Client: What are we starting from, and how does the binder sit?

The target, a GGDEF domain-containing protein from Alteromonas, or possibly one domain of it: MKKALKSDSTSCVALLDVDNFKKINDRYGHLVGDEVLTTLTRTIQKRIRKSDKLCRYGGEEFLIYFSDTDQQSAKRILDELNASLPRRKLWSGTDQKFSVSFSSGLLDVNGETNLDTIIKACDDLLYKAKREGRARVAAFSF

The starting design, a 63-residue minibinder: MERELYRVRGMMIAAMADGGNKRKSREAFEKIRRLYERYPDDPRVRKLYENAKDQNEFVQRRN

Backbone model:
């Protein structure tokens, strides 16, 4: 991990949060909320590469490490994932189809050696994405 | 110039990592602005300046 951060390759970190997750649980119950998180996990895992890493960062937050992936490419992947979610089927225990989306903070790790700093900065960018309308990626680059 | 580019980018990242610290964000933006004034035709410097302006404006409006 540290050695990859010192190379000339580009890698990115993204922090994701399911939009309006509390409202989903309140309206449809925790079983539906759990199904949403499971579906998101599976959808992300199918899209990312073996060299990438996904972990559950909190109750409805996910952390992705995109190995050897520039920020523009990582943003495209996140946008594709979000686009694939709005066509969700009827969720268990409901008689309605509803859309699920997530917001993301995205930052490349070039020039930084402290992962905690990167994650905290991604959290601030995630907050910005939510304030700017949700269902989007907020990033910072040159 | 490349060393300075990464240094001032890092200042803005540090401001974000500190909960969107208004003072740190303003300081980072001013350093980035000065770099842009010295190298207005460098595409990376121009992009950093535009992104930092947007980020700082967001942080300063946050109340």
């Amino acid at each position: 991990m540290k050695k990859a951060l010192k190379s000339d390759s580009t890698s990115c970190v993204a922090l994701l949060d399911v939009d309006n997750f509390k409202k989903i649980n309140d309206r449809y119950g925790h079983l539906v909320g759990d199904e949403v998180l499971t579906t998101l996990t599976r959808t992300i895992q199918k899209r990312i590469r073996k060299s990438d890493k996904l972990c559950r960062y909190g109750g409805e937050e996910f952390l992705i490490y995109f190995s050897d992936t520039d920020q523009q490419s990582a943003k495209r992947i996140l946008d594709e994932l979000n686009a694939s979610l709005p066509r969700r089927k009827l969720w268990s225990g409901t008689d309605q189809k509803f859309s699920v989306s997530f917001s993301s903070g995205l930052l490349d790790v070039n020039g930084e050696t402290n992962l905690d700093t990167i994650i905290k900065a991604c959290d601030d960018l995630l907050y910005k994405a939510k304030r700017e309308g949700r269902a989007r990626v907020a990033a910072f680059s040159f | 110039m490349e060393r300075e580019l990464y240094r001032v980018r890092g200042m803005m990242i540090a401001a974000m990592a500190d909960g969107g610290n208004k003072r740190k964000s303003r300081e980072a933006f001013e350093k980035i602005r000065r770099l842009y004034e010295r190298y207005p035709d460098d595409p990376r410097v121009r992009k950093l300046y535009e992104n930092a302006k947007d980020q700082n404006e967001f942080v300063q409006r946050r109340n």

Consultant: The structures and effects here all come from a prediction model, and real binding may differ. The binder's first and third helices close around target F140 and F142, near the end of the target chain. They also lie against a target helix carrying T117, K120, A121, D124, L125, Y127 and K128. This design is our first baseline.

Client: The first trial is L5Y+A17E, both in the binder's first helix. L5 rests on target F142, and A17 on target T117 and K120. What is the impact on binding strength?

Consultant: Predicted strength falls sharply. The variant has no reliable placement on the target, so there are no new contacts to read. Either larger side chain might crowd the interface, but this trial cannot separate them.

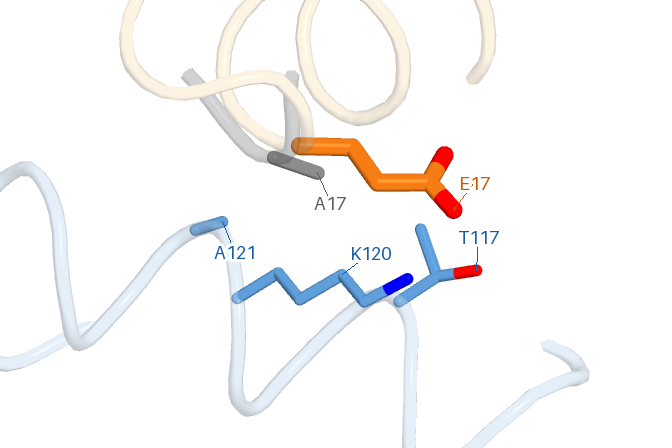
A17E beside target T117, K120 and A121, with the old side chain gray, the new one orange and target residues blue. Dashes in these pictures mark polar contacts in a single prediction; a bond that most other predictions lack is treated as absent in the text.

Client: Next is L5D+L48T. Binder L5 touches target F142, while L48, in the third helix, touches F140 and F142. Is this bad news?

Consultant: Yes, very bad news for predicted binding, and the pose becomes uncertain. Trading two leucines for polar residues probably strips nonpolar cover from the phenylalanines, though neither mutation can be blamed individually.

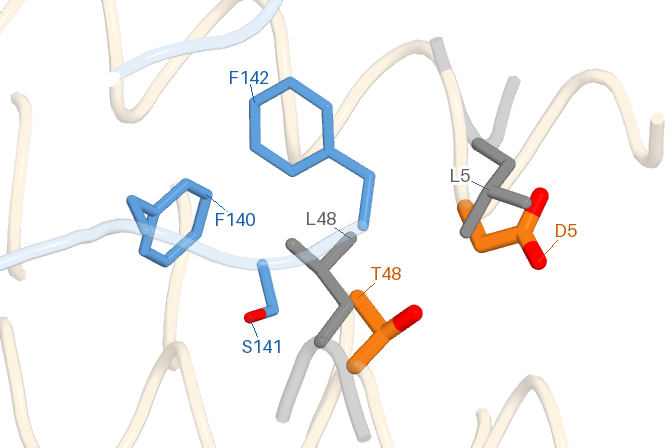
L5D+L48T with target F140, S141 and F142.

Client: Binder R62, in the tail, forms a salt bridge with target D124 and leans on Y127. What does R62L do?

Consultant: It greatly weakens predicted binding, leaving no trustworthy pose. Leucine cannot pair with aspartate, which suggests that the salt bridge helps secure this end of the binder.

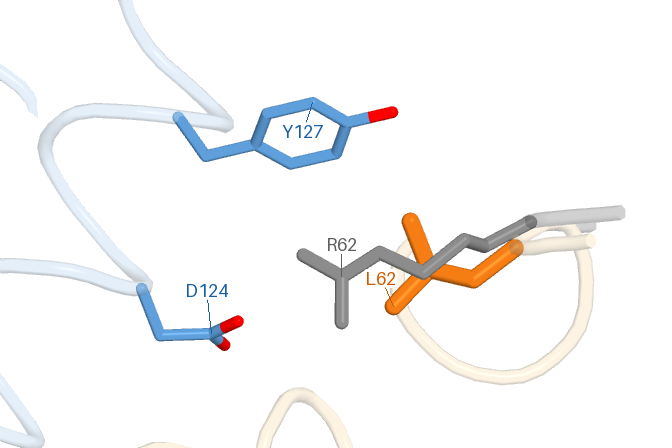
R62L, laid onto the earlier design's pose, with target D124 and Y127.

Client: A17E on its own, at the contact with target T117 and K120, would impair recognition. True?

Consultant: True, predicted recognition is severely impaired, with no dependable pose. This mutation alone is enough to account for the first trial's result. Glutamate might seem a good partner for K120, but there is probably too little room where the helices meet.

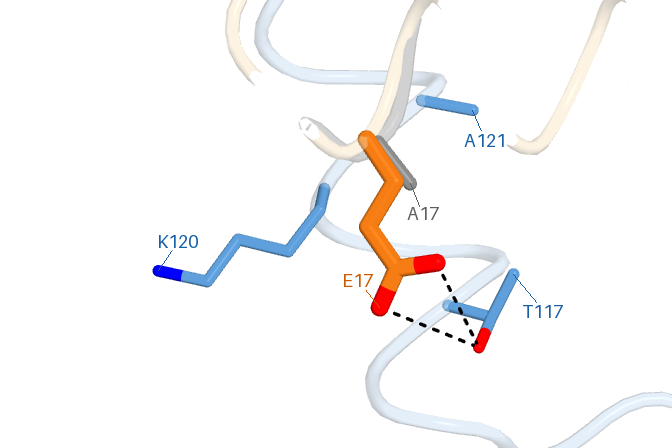
A17E with target T117, K120 and A121.

Client: In the binder's third helix, R44 touches target F142, and F58 lies on Y127, K128 and R131. What is the impact of R44H+F58L?

Consultant: Expected binding strength drops a long way, and the model cannot place the binder with confidence. Both replacements have less reach and may cover their partners less well, but their effects are not separated.

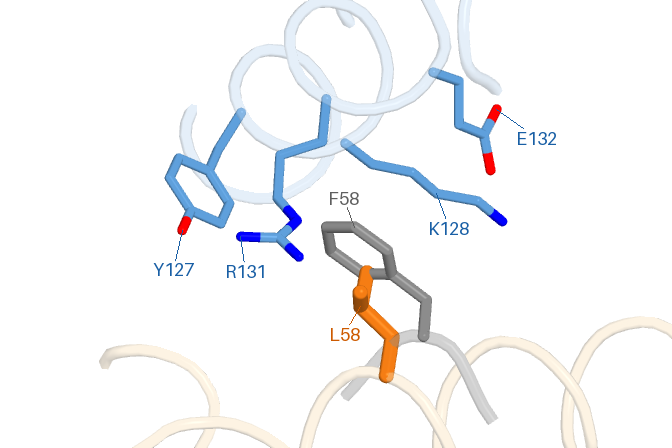
F58L with target Y127, K128, R131 and E132.

Client: Is L48F bad news, given that binder L48 sits against target F140 and F142?

Consultant: Yes, the prediction is far worse. The new ring still touches both, but binder R44 and K47 lose F142, and Y6 loses target N110. The extra bulk seems to disturb the surrounding fit. The starting design remains the baseline.

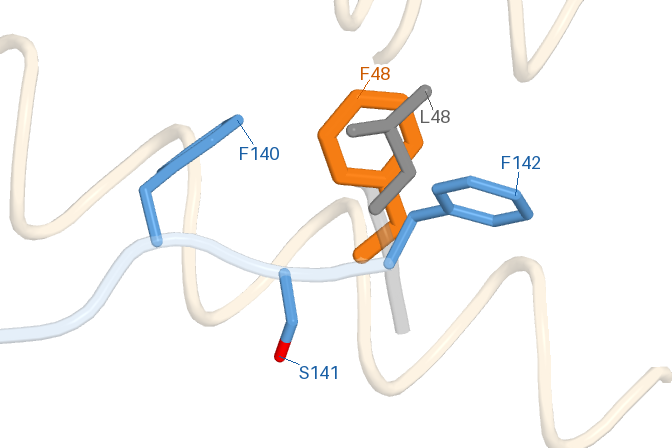
L48F with target F140, S141 and F142.

Client: In the third helix, binder K47 touches target F142, while Q55 hydrogen-bonds to D124 and K128 and touches F140. What does K47R+Q55Y do?

Consultant: It greatly strengthens predicted binding, and the pair enters the baseline. R47 keeps the F142 contact and adds a hydrogen bond to its backbone. Y55 hydrogen-bonds to D124 and lies against K128, while binder M16 loses touch with D124. Tyrosine may suit this spot by combining a broad ring with a hydrogen-bond donor, but either mutation could be responsible.

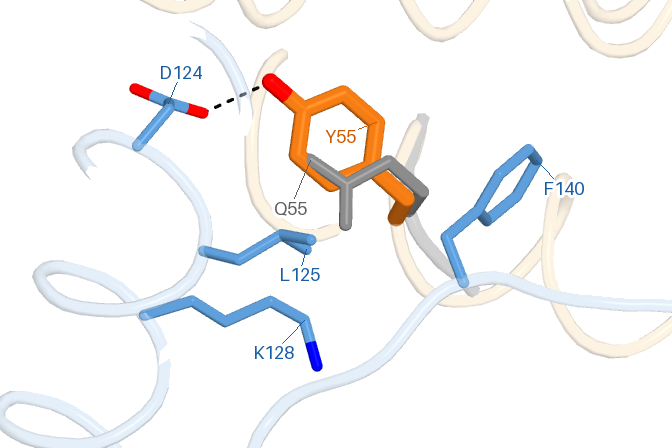
Q55Y with target D124, L125, K128 and F140.

Client: Y55E, replacing the tyrosine that meets target D124 and K128, would impair recognition. True?

Consultant: True, and by a wide margin in the prediction. E55 forms a salt bridge with K128 and touches F140, but brings a negative charge close to D124. Binder M16 regains D124, and R9 loses F140. Repulsion and the missing ring probably outweigh the new bridge.

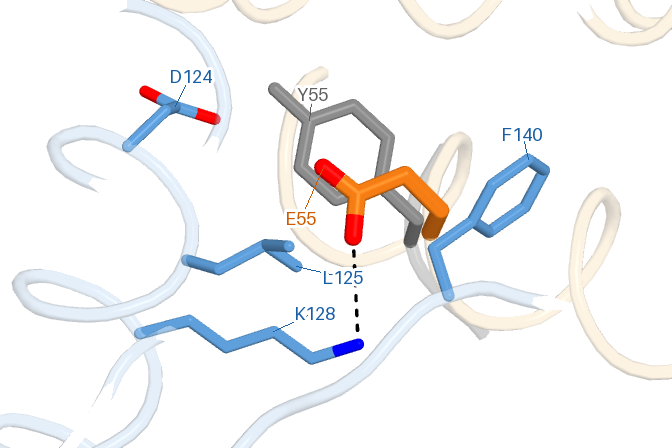
Y55E with target D124, L125, K128 and F140.

Client: What is the impact of Y55Q, which swaps that same tyrosine beside target D124 and K128 back to glutamine while keeping R47?

Consultant: Predicted strength decreases greatly. Q55 recovers its hydrogen bonds to D124 and K128 and its F140 contact, and binder M16 touches D124 again. This isolates the tyrosine as important and suggests that its ring supplies something hydrogen bonds do not. Y55 stays.

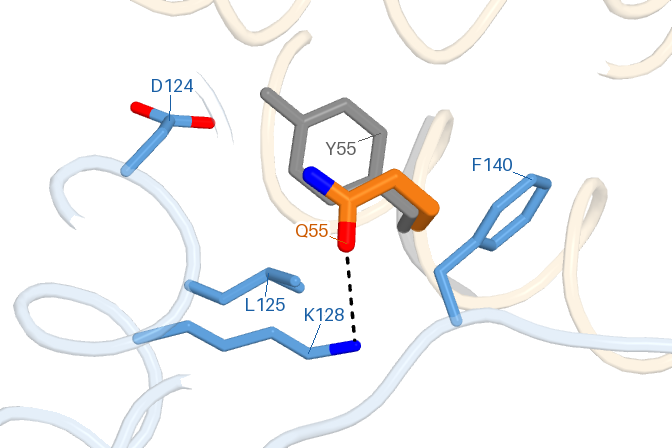
Y55Q with target D124, L125, K128 and F140.

Client: Binder R9, in the first helix, has a salt bridge to target D108, a hydrogen bond to the N110 backbone, and contacts with F140 and F142. Is R9Y bad news?

Consultant: No, it is good news: predicted binding improves, and Y9 joins the baseline. It gives up both polar links and lies across F140, S141 and F142. Elsewhere, binder I13 gains F140, A17 gains A121 and Y55 gains L125, while Y6 loses N110. An uncharged, largely nonpolar side chain probably suits this aromatic patch better.

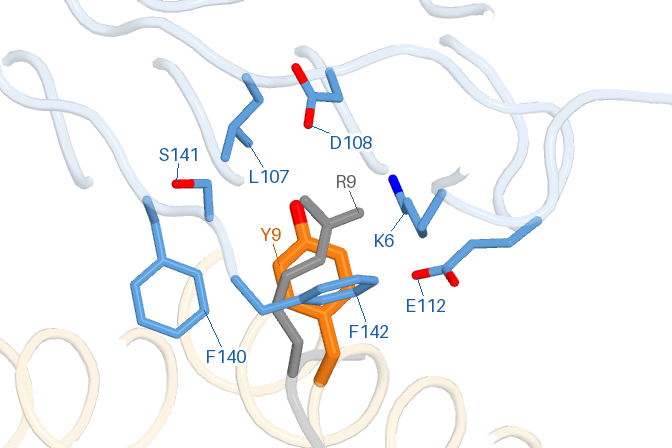
R9Y with target L107, D108, E112, F140, S141 and F142.

Client: Binder D54, in the third helix, pairs with target K128 but sits near the like-charged E132. What does D54E do?

Consultant: Nothing notable; predicted binding holds steady. E54 keeps both the attraction and the repulsion, so the extra length appears to change little. The baseline keeps D54.

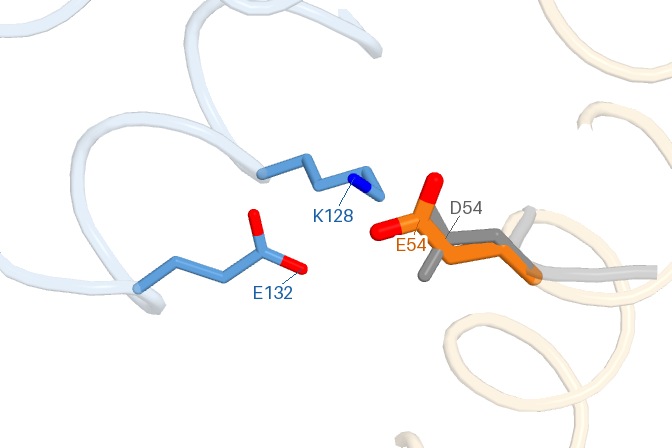
D54E with target K128 and E132.

Client: Binder Y6, in the first helix, touches target F142. Y6S would impair recognition. True?

Consultant: Not true; predicted recognition stays about level. Serine leaves F142 and only grazes target E112, so that ring contact seems dispensable. With no clear gain, Y6 stays.

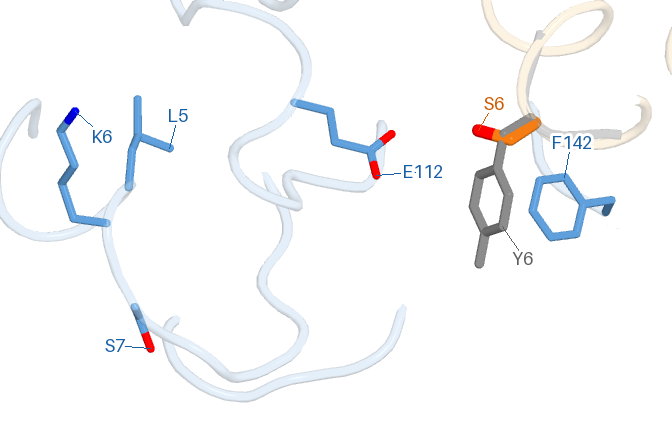
Y6S with target L5, K6, S7, E112 and F142.

Client: Further along that helix, binder M12 rests on target F140. What is the impact of M12E?

Consultant: Predicted strength decreases. E12 still touches F140, but binder Y55 loses target L125. A carboxylate is probably a poorer neighbor for the ring than nonpolar methionine.

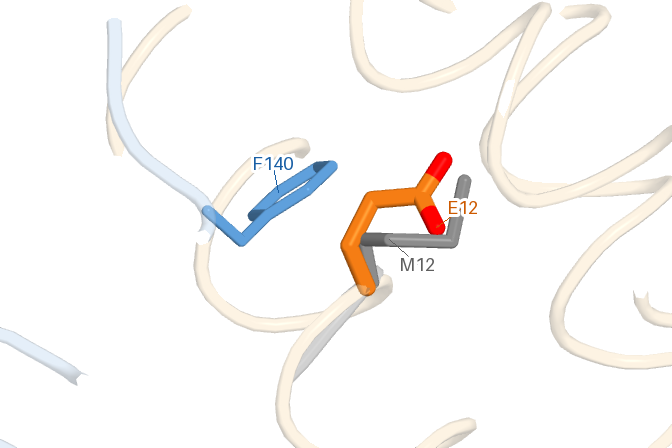
M12E with target F140.

Client: Binder A17 now meets target T117, K120 and A121. Is A17P bad news?

Consultant: Yes, predicted binding is weaker. Proline keeps K120 and A121 but loses T117, and the backbone of binder G20 loses a hydrogen bond to target D124. Proline may distort the end of the helix, in a close fit that seems to leave little freedom.

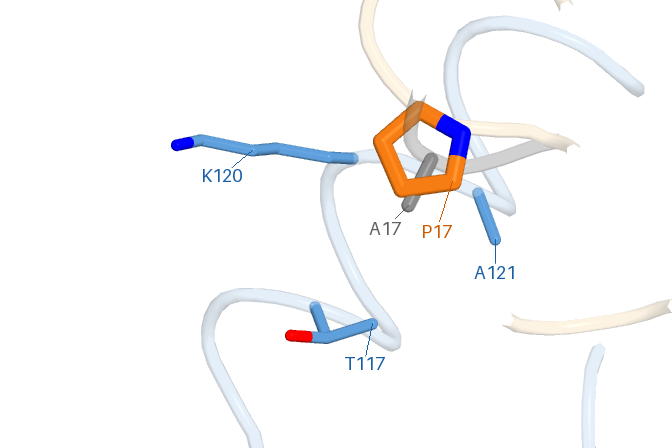
A17P with target T117, K120 and A121.

Client: Binder M16 contacts target A121, L125 and F140, while Y55 hydrogen-bonds to D124 and touches L125. What does M16Y+Y55R do?

Consultant: It weakens predicted binding greatly, and no convincing pose emerges. A rigid ring may not fit where flexible methionine does, and arginine removes the ring at 55 while adding positive charge near target K128. Either could be at fault.

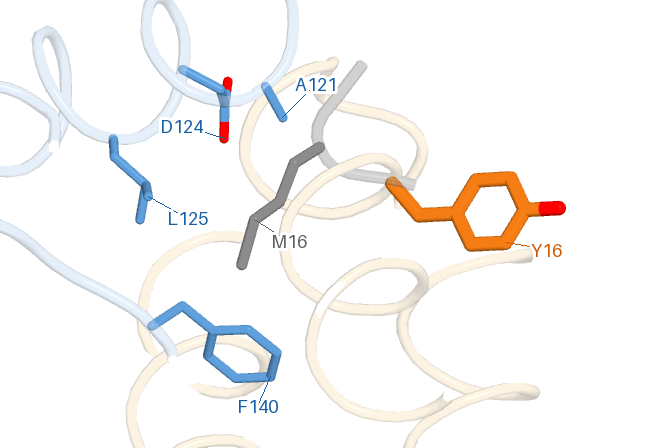
M16Y, laid onto the earlier design's pose, with target A121, D124, L125 and F140.

Client: Y6L, at the binder tyrosine touching target F142, would impair recognition. True?

Consultant: Not true; recognition is expected to stay much the same. Leucine keeps the F142 contact, but serine does about as well without it, so this position looks tolerant. The baseline is unchanged.

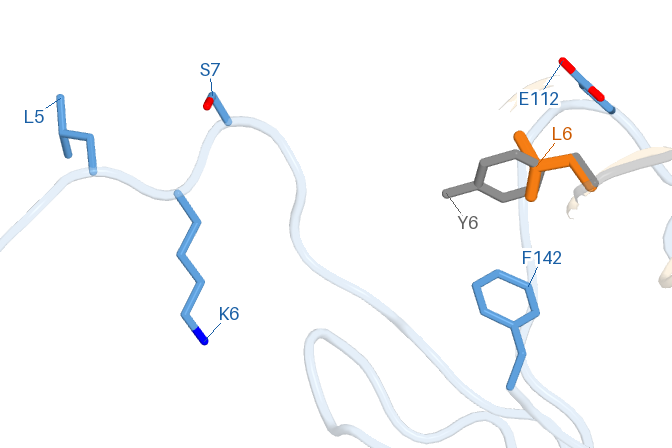
Y6L with target L5, K6, S7, E112 and F142.

Client: Binder Y9 spans target F140, S141 and F142. What is the impact of Y9L?

Consultant: Predicted strength is essentially unaffected, and Y9 stays. Leucine keeps both phenylalanines but not S141. Binder I13 loses target L107 and F140, and Y55 loses L125, at a surprisingly small cost that the contacts do not explain. Nonpolar cover at position 9 seems to matter more than an aromatic ring.

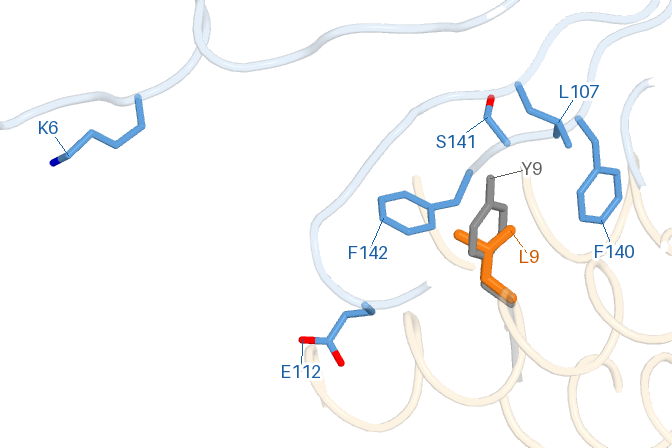
Y9L with target L107, E112, F140, S141 and F142.

Client: Which design is best overall?

Consultant: The one carrying R9Y+K47R+Q55Y. It is predicted to bind far better than the start, with a confidently modelled interface.

Its sequence: MERELYRVYGMMIAAMADGGNKRKSREAFEKIRRLYERYPDDPRVRRLYENAKDYNEFVQRRN

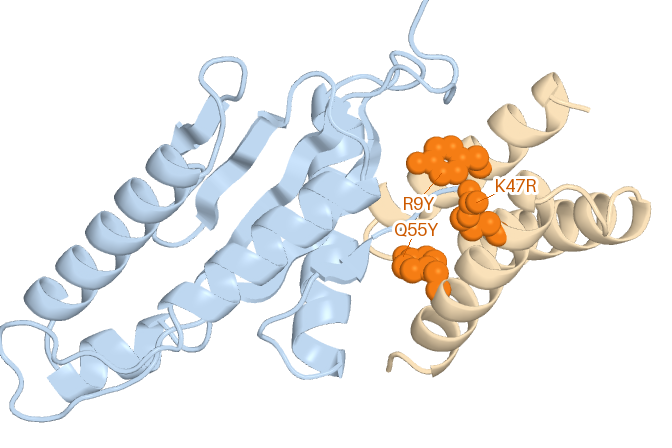
The whole final complex, with the target pale blue, the binder pale orange and side chains that differ from the start as orange spheres.

Client: So what does this target want from a binder?

Consultant: The predictions favor close, mostly nonpolar cover of target F140 and F142: tyrosine or leucine at binder position 9, methionine at 12 and leucine at 48. Along the target helix, they favor a small alanine at 17, tyrosine at 55 against D124 and L125, and arginine at 62 to pair with D124. Binder L5, M16, R44, R47 and F58 also line the interface, though none is tested by itself. Position 6 accepts tyrosine, serine or leucine, and 54 takes either acidic residue beside target K128.

They disfavor glutamate at binder positions 12, 17 and 55, proline at 17, a bulkier ring at 48, glutamine in place of Y55, and loss of the salt bridge at 62.